Student: The target is Immunity protein 8 from Streptomyces.

Target sequence: MILPLTHERAELVEVVRIGDPAGQLGSRGLSGEVVEVWVEDEAREALGLAAELPDSAKYRCFLPGWGIRAYDIDDPGPDPLFEVAFCFQCNGARIWGRDVPEELRRQDFDAQSPAGRELLRRFRACVAS

Starting minibinder: QRSFSSPSTEEEKIERVMERFSRILMAVTGLSKEEAAQIMKDEFDSGGKPALAAFAERFYNRVVQ

Predicted complex (target, then binder):
């Protein structure tokens, strides 16, 4: 998966649980509840896993359950560098952000890859009791 | 000044997160650094890093929209 170049500056990542997957299809950005905040090494590792996601054939659905908001931790502005919604069922992702090129905004990924399985495991761990 | 092979302690990471959200709170409310820091500490004590992010997002939505 190709991330925006700004991901190299991202040391704060909000993990978002998407409560209304169907509502994301026409959305202007990621919505849902922040369930965790990854900082520094944890943020870079998660973005590294996302960047390692292999390309794949996309199913026609888009029902994302998880997303991230990536921030430059040293820039206190309210806008993220970019946001991603991941549909692990549908092998599809969407990326939002002011400086995100159009060609990166809709991408496919192999959710069954080692990187996909690990990223989903980390997302699920954020809400496990 | 850290290298990628020398990660911050959890306490240092929390301080960076709290500092970021304190600066956002000061910018949108005009509170002092001490007031903003105390509010962020109270929010962190109640719900950790997710509570800080949720709190700051509420202020952003009220001020920007």
């Amino acid at each position: 998966m190709i991330l925006p170049l700004t991901h190299e500056r991202a040391e704060l990542v909000e993990v978002v649980r998407i409560g209304d997957p169907a509502g994301q299809l026409g959305s202007r950005g990621l919505s849902g509840e922040v369930v965790e905040v990854w900082v520094e090494d944890e943020a870079r590792e998660a973005l590294g896993l996302a960047a390692e996601l292999p390309d794949s054939a996309k199913y026609r659905c888009f029902l994302p359950g998880w997303g991230i908001r990536a921030y430059d931790i040293d820039d206190p502005g309210p806008d993220p560098l970019f946001e991603v919604a991941f549909c692990f069922q549908c092998n599809g992702a969407r990326i939002w952000g002011r400086d995100v090129p159009e060609e990166l905004r809709r991408q496919d990924f192999d959710a069954q890859s080692p990187a996909g399985r690990e990223l989903l495991r980390r997302f699920r761990a954020c809400v496990a009791s | 000044q850290r290298s990628f092979s020398s990660p911050s302690t959890e306490e240092e990471k929390i301080e960076r997160v709290m500092e970021r959200f304190s600066r956002i709170l000061m910018a949108v409310t005009g509170l002092s650094k001490e007031e903003a820091a105390q509010i962020m500490k109270d929010e962190f004590d109640s719900g950790g890093k997710p509570a800080l992010a949720a709190f700051a997002e509420r202020f952003y939505n009220r001020v920007v929209q």

All structures and changes in binding here are predictions, not measurements. What does the binder edit R23->Q do?

Tutor: Predicted binding is greatly reduced. R23, on the binder's helix 1, rests against target P76, and with glutamine the binder has no reliable placement. Glutamine may offer the proline ring a poorer nonpolar surface, though that hardly explains so large a loss. The starting sequence remains the working design.

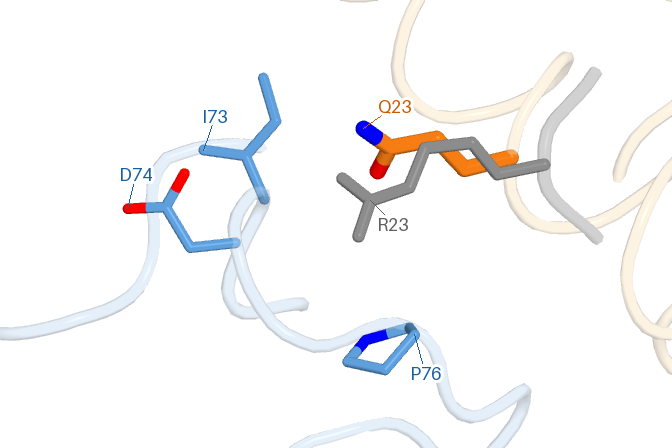
R23->Q near target I73, D74 and P76, with the old side chain gray, the new one orange and target residues blue. Here and below, any dashes link polar atoms that lie close in one sampled model; the text counts only contacts that most of the models share.

Student: What about R2->W/I24->V?

Tutor: This variant is predicted to weaken binding sharply. Binder R2 is a loop residue with no lasting contact, while I24 on helix 1 lies against target P76. No convincing bound arrangement emerges, so the contacts cannot show which edit is responsible. Neither is kept.

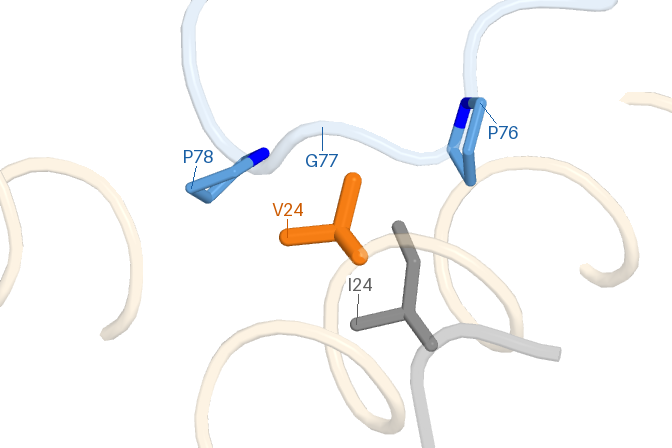
I24->V beside target P76, G77 and P78.

Student: And F21->Y?

Tutor: Predicted binding is improved. F21 on helix 1 only grazes target E14, whereas tyrosine hydrogen-bonds to it. The ring is preserved, and the added hydroxyl probably helps by giving the carboxylate a donor. Y21 joins the working design.

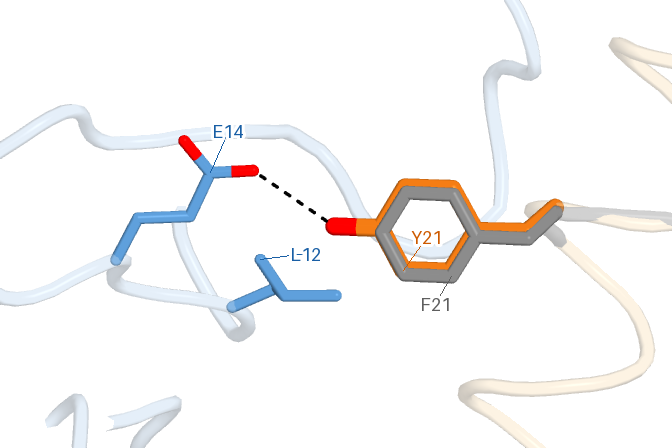
F21->Y with target L12 and E14.

Student: How does R23->V fare?

Tutor: Predicted binding is essentially unchanged. Valine covers target P76 as arginine does, and binder R20 also comes against that proline. Position 23 therefore seems able to do without a positive charge when it offers nonpolar contact. With no clear gain, the working design retains R23.

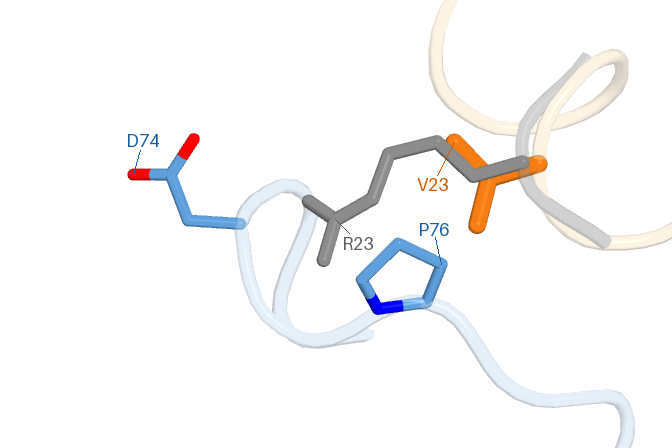
R23->V near target D74 and P76.

Student: What happens with R20->T/P50->F?

Tutor: Predicted affinity is far lower. Binder R20, on helix 1, lies against target Y71 and I73 and hydrogen-bonds to the backbone of D75 and G77. Binder P50, on helix 3, touches target V35. The variant cannot be placed with confidence and is dropped. Threonine may be too short to fill arginine's site, but F50 could also contribute.

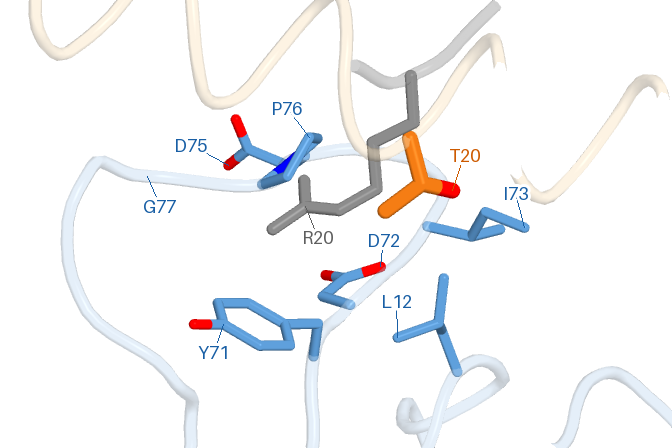
R20->T among target L12, Y71, I73, D75 and G77.

Student: And R20->H/P50->W?

Tutor: Predicted binding is reduced, so the working design stands. H20 contacts target L12, Y71 and P76, but lacks arginine's backbone hydrogen bonds and its contact with I73. W50 still meets target V35, while binder V17 loses target V39. Those losses plausibly outweigh the new contacts, though the edits cannot be separated.

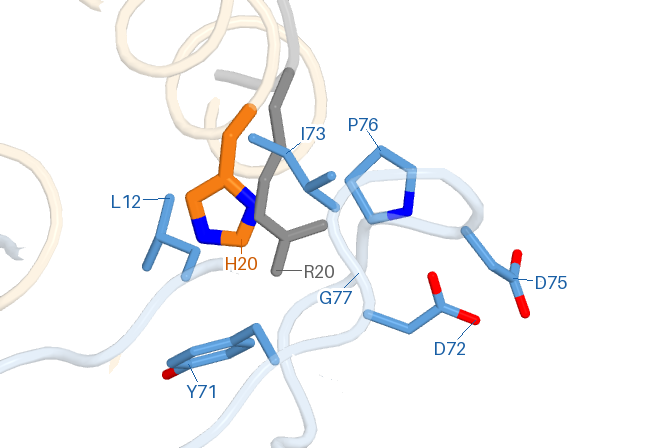
R20->H among target L12, Y71, I73 and P76.

Student: What does R20->F/E57->H give?

Tutor: It is predicted to strengthen binding greatly. F20 gives up the backbone hydrogen bonds but nestles among target L12, Y71, I73 and P76, a hydrophobic patch that should suit a large nonpolar ring. On helix 3, E57's salt bridge to target R69 gives way to a histidine that leans on R69 and hydrogen-bonds to target E14. Binder V17 also gains target V37, and binder I24 gains target G77. Neither edit can take sole credit, and both enter the working design.

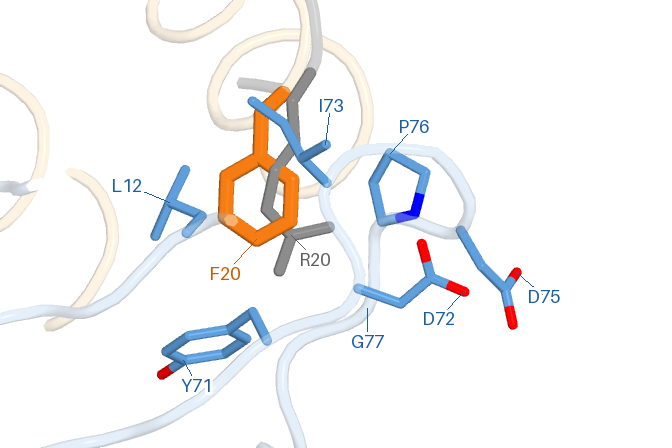
R20->F among target L12, Y71, I73 and P76.

Student: What about V63->A?

Tutor: Predicted affinity is about the same. Neither valine nor alanine makes steady contact from this loop near the binder's end, which probably explains the indifference. V63 stays.

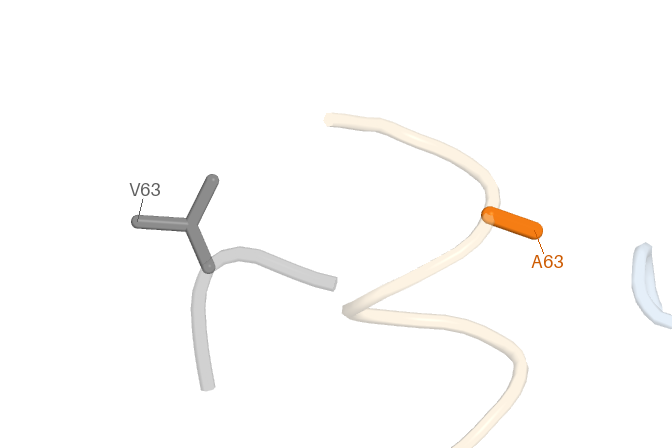
V63->A, with the old binder laid onto the new pose and no target residue close enough to draw.

Student: How about F20->L/A53->I?

Tutor: Predicted binding is much reduced, and the variant is set aside. L20 keeps target L12 and Y71 but misses I73 and P76. On helix 3, A53 touches only target V34, while isoleucine extends to E36 and V37. The binder shifts, breaking the salt bridges from its K13 to target D41 and its R16 to target D74. Poorer filling at 20, crowding at 53 or both could be responsible.

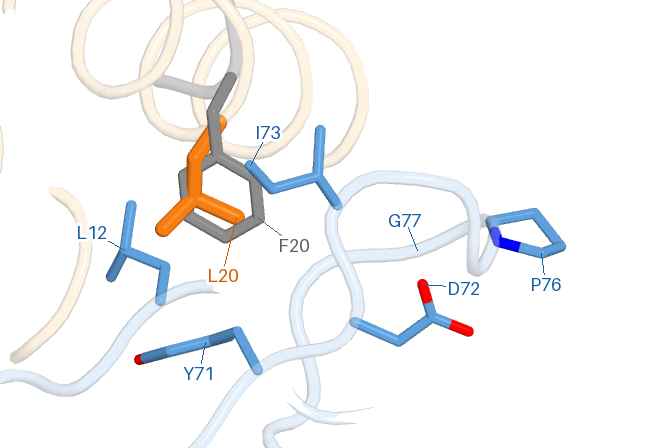
F20->L with target L12, Y71, I73 and P76.

Student: And V17->M/V64->S?

Tutor: Predicted affinity is lower. On helix 1, M17 keeps valine's contact with target V37 and adds V39, while binder loop position 64 has no stable partner either way. The contacts do not explain the decline. Both valines remain.

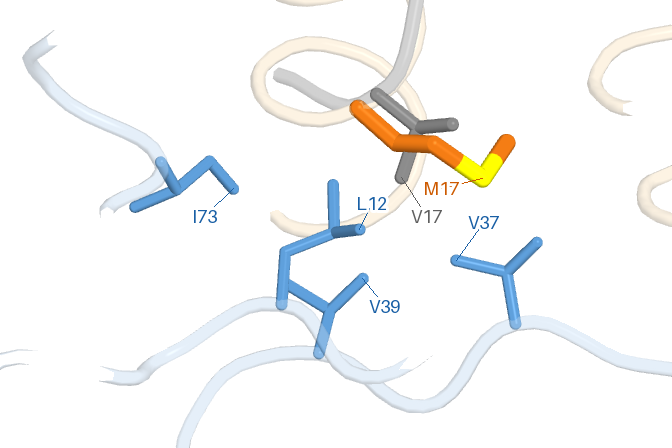
V17->M near target L12, V37, V39 and I73.

Student: What comes of F20->T/V28->A?

Tutor: The pair is predicted to weaken binding severely and is not kept. T20 still reaches target L12, I73 and P76 but loses Y71. Position 28 on helix 1 has no consistent contact before or after. Binder I24 trades target G77 for Y71, binder Y21 settles against target E14 and V37, and binder K13 leaves target E40. These adjustments apparently cannot replace the ring, though an effect of A28 is possible.

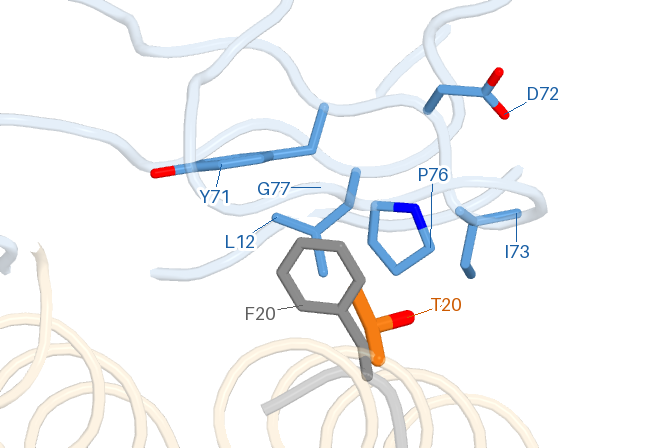
F20->T with target L12, Y71, I73 and P76.

Student: What about A53->F/H57->L?

Tutor: Predicted affinity is much lower. F53 spreads from alanine's partner, target V34, along the strand to V37. L57 loses histidine's contacts with target E14 and R69 and merely brushes G32. The binder moves, and its S8 and K13 both lose target E40, although K13 finds new salt bridges. Bulk at 53 may displace the binder while the change at 57 removes an anchor. The working design is unaltered.

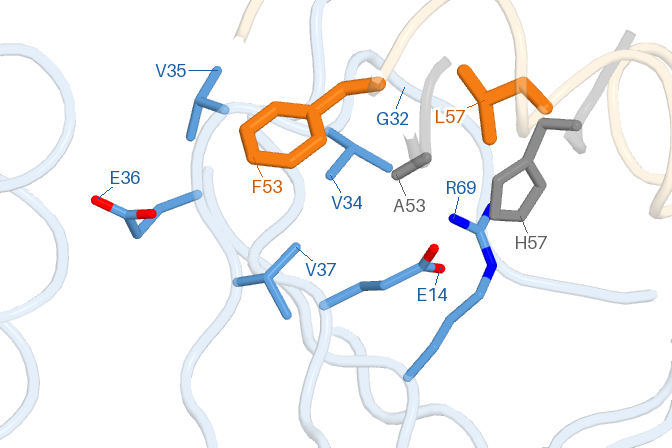
A53->F/H57->L near target E14, G32, V34 to V37 and R69.

Student: And S8->K/F20->N?

Tutor: Predicted binding is sharply reduced, and neither edit is adopted. The binder's loop residue S8 hydrogen-bonds to target E40, and F20 fills the hydrophobic patch, but the variant has no dependable placement. Small, polar asparagine seems a poor match for that patch, while lysine's share is unknown.

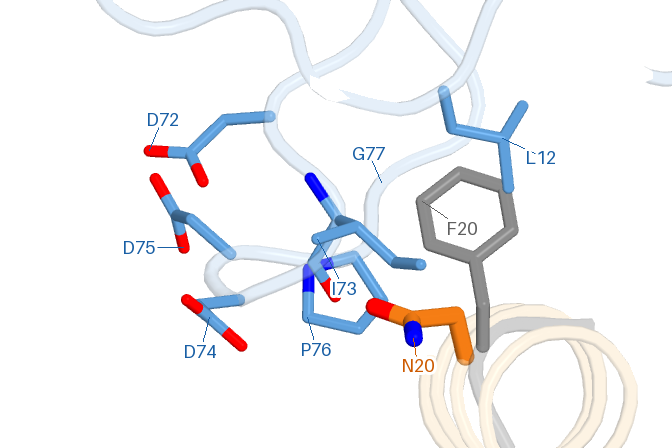
F20->N near target L12, I73 and P76, with the variant laid onto the earlier design's pose.

Student: What does M18->I do?

Tutor: It leaves predicted binding more or less unchanged. Although position 18 is on helix 1, neither side chain steadily engages the target, so this hydrophobic swap probably matters little to the interface. M18 is retained.

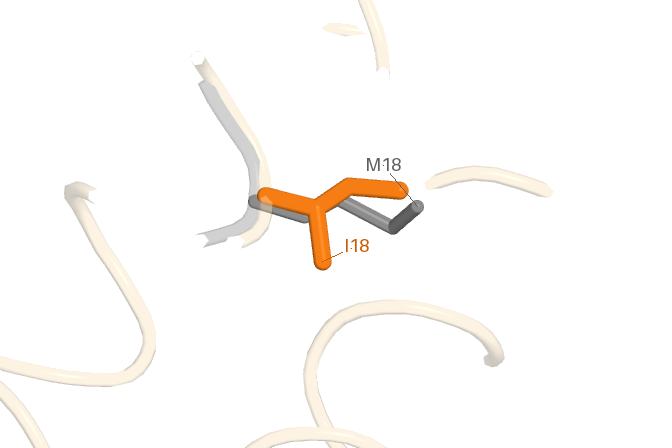
M18->I, with no target residue close enough to draw.

Student: How does F20->L/A53->S fare?

Tutor: Predicted affinity is far lower. L20 holds target L12 and I73 but loses Y71 and P76, and binder R16 loses target I73 and its salt bridge to D74. S53 keeps target V34 and adds a hydrogen bond to E14. Leucine now accompanies a large loss with either a bulky or a small residue at 53, which suggests it covers the patch less well than phenylalanine. F20 and A53 stay.

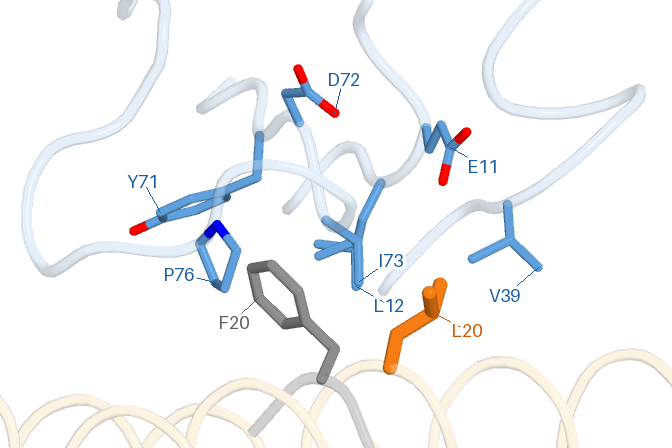
F20->L near target L12, V39, Y71, I73 and P76.

Student: What about K49->E/R62->W?

Tutor: This is predicted to weaken binding greatly. K49 on helix 3 forms a salt bridge with target E36 and a hydrogen bond to the backbone of V37. Glutamate still touches V37 but loses both bonds and puts a negative charge near E36, making repulsion a likely cause. Binder loop residue R62 skims target P78 and D79, whereas W62 has no lasting contact. A new hydrogen bond from binder Y60 to target D79 evidently does not compensate, and the variant is dropped.

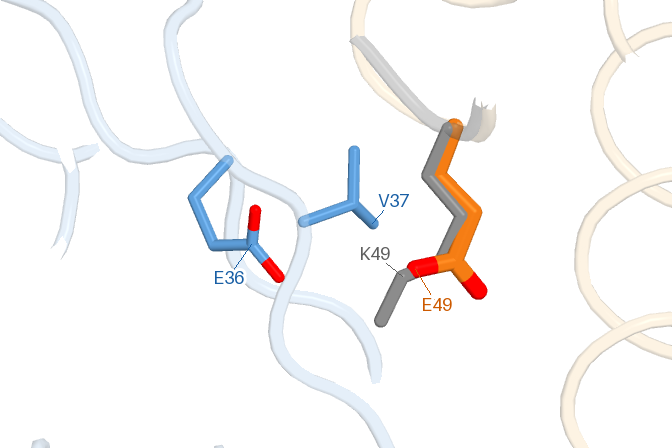
K49->E beside target E36 and V37.

Student: And R23->V/I24->T?

Tutor: Predicted affinity is higher, and both edits join the working design. V23 preserves the contact with target P76. Where I24 lies against target P76 and G77, threonine meets G77 and P78 and hydrogen-bonds to the G77 backbone, although binder V17 loses target V37. Since R23->V alone is neutral in an earlier working design, the gain probably comes from T24, whose hydroxyl suits the loop's exposed backbone.

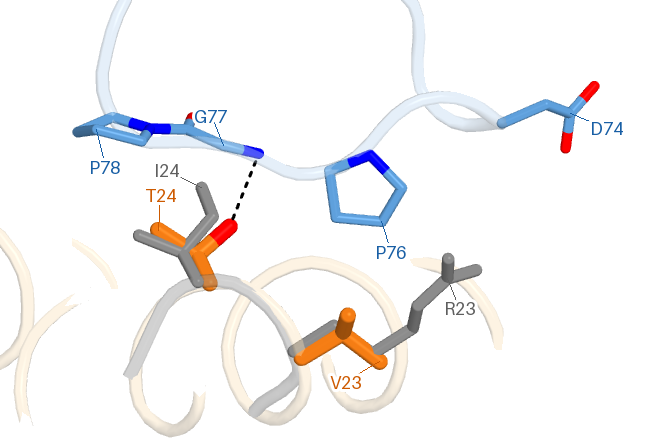
R23->V/I24->T along target D74, P76, G77 and P78.

Student: What happens with S8->H/H57->L?

Tutor: Predicted binding is reduced, so neither edit is kept. H8 maintains serine's hydrogen bond to target E40, and binder S6 adds another. L57, however, loses target E14 and R69. Binder A53 comes against E14, while binder K13 loses target V39. The loss of histidine's interactions at 57 is the likelier cause, though no variant isolates it.

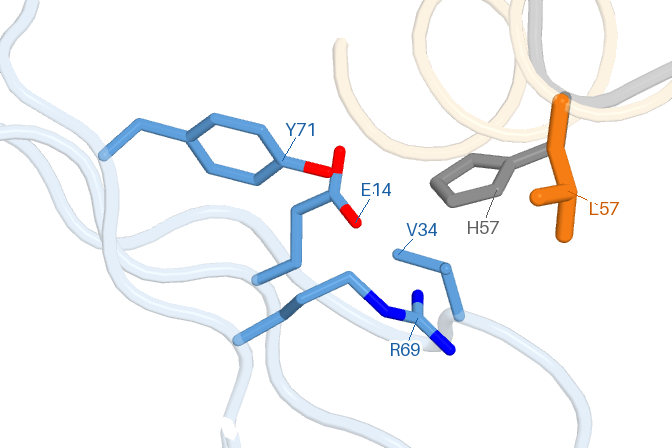
H57->L near target E14, V34, R69 and Y71.

Student: Which design is best overall?

Tutor: The one carrying R20->F/F21->Y/R23->V/I24->T/E57->H. Its predicted binding is greatly improved over the start, and its interface is modelled with confidence.

Final sequence: QRSFSSPSTEEEKIERVMEFYSVTLMAVTGLSKEEAAQIMKDEFDSGGKPALAAFAHRFYNRVVQ

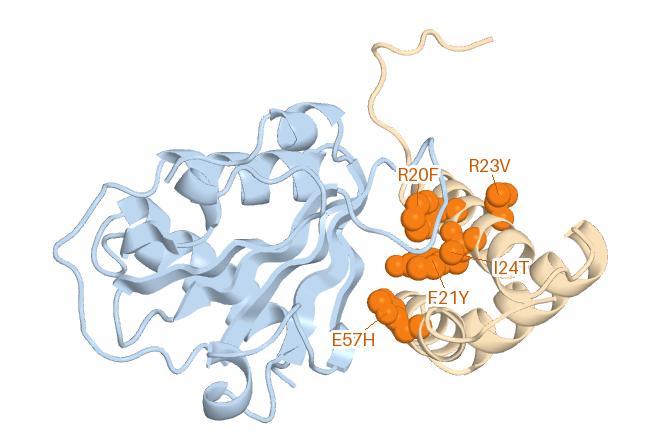
The final complex, with the target pale blue, the binder pale orange and side chains that differ from the start as orange spheres.

Student: So what does this target want from a binder?

Tutor: The predictions favor a large nonpolar ring at binder position 20, set among target L12, Y71, I73 and P76. Around it they favor well-placed hydrogen bonds: Y21 and H57 to target E14, and T24 to the backbone of target G77. Position 23 can be arginine or valine against target P76.

The acidic rim is met by binder R16, which pairs with target E11, E40 and D74, by K49 at target E36, and by S8 at target E40. Compact binder residues V17, P50 and A53 fit against the target's strands, while binder V28 and Y60 touch target P78.

The predictions disfavor glutamine at 23. They also count against smaller or polar replacements for F20, bulky residues at 50 or 53, methionine at 17, leucine at 57 and a negative charge at 49, though these warnings rest on paired edits.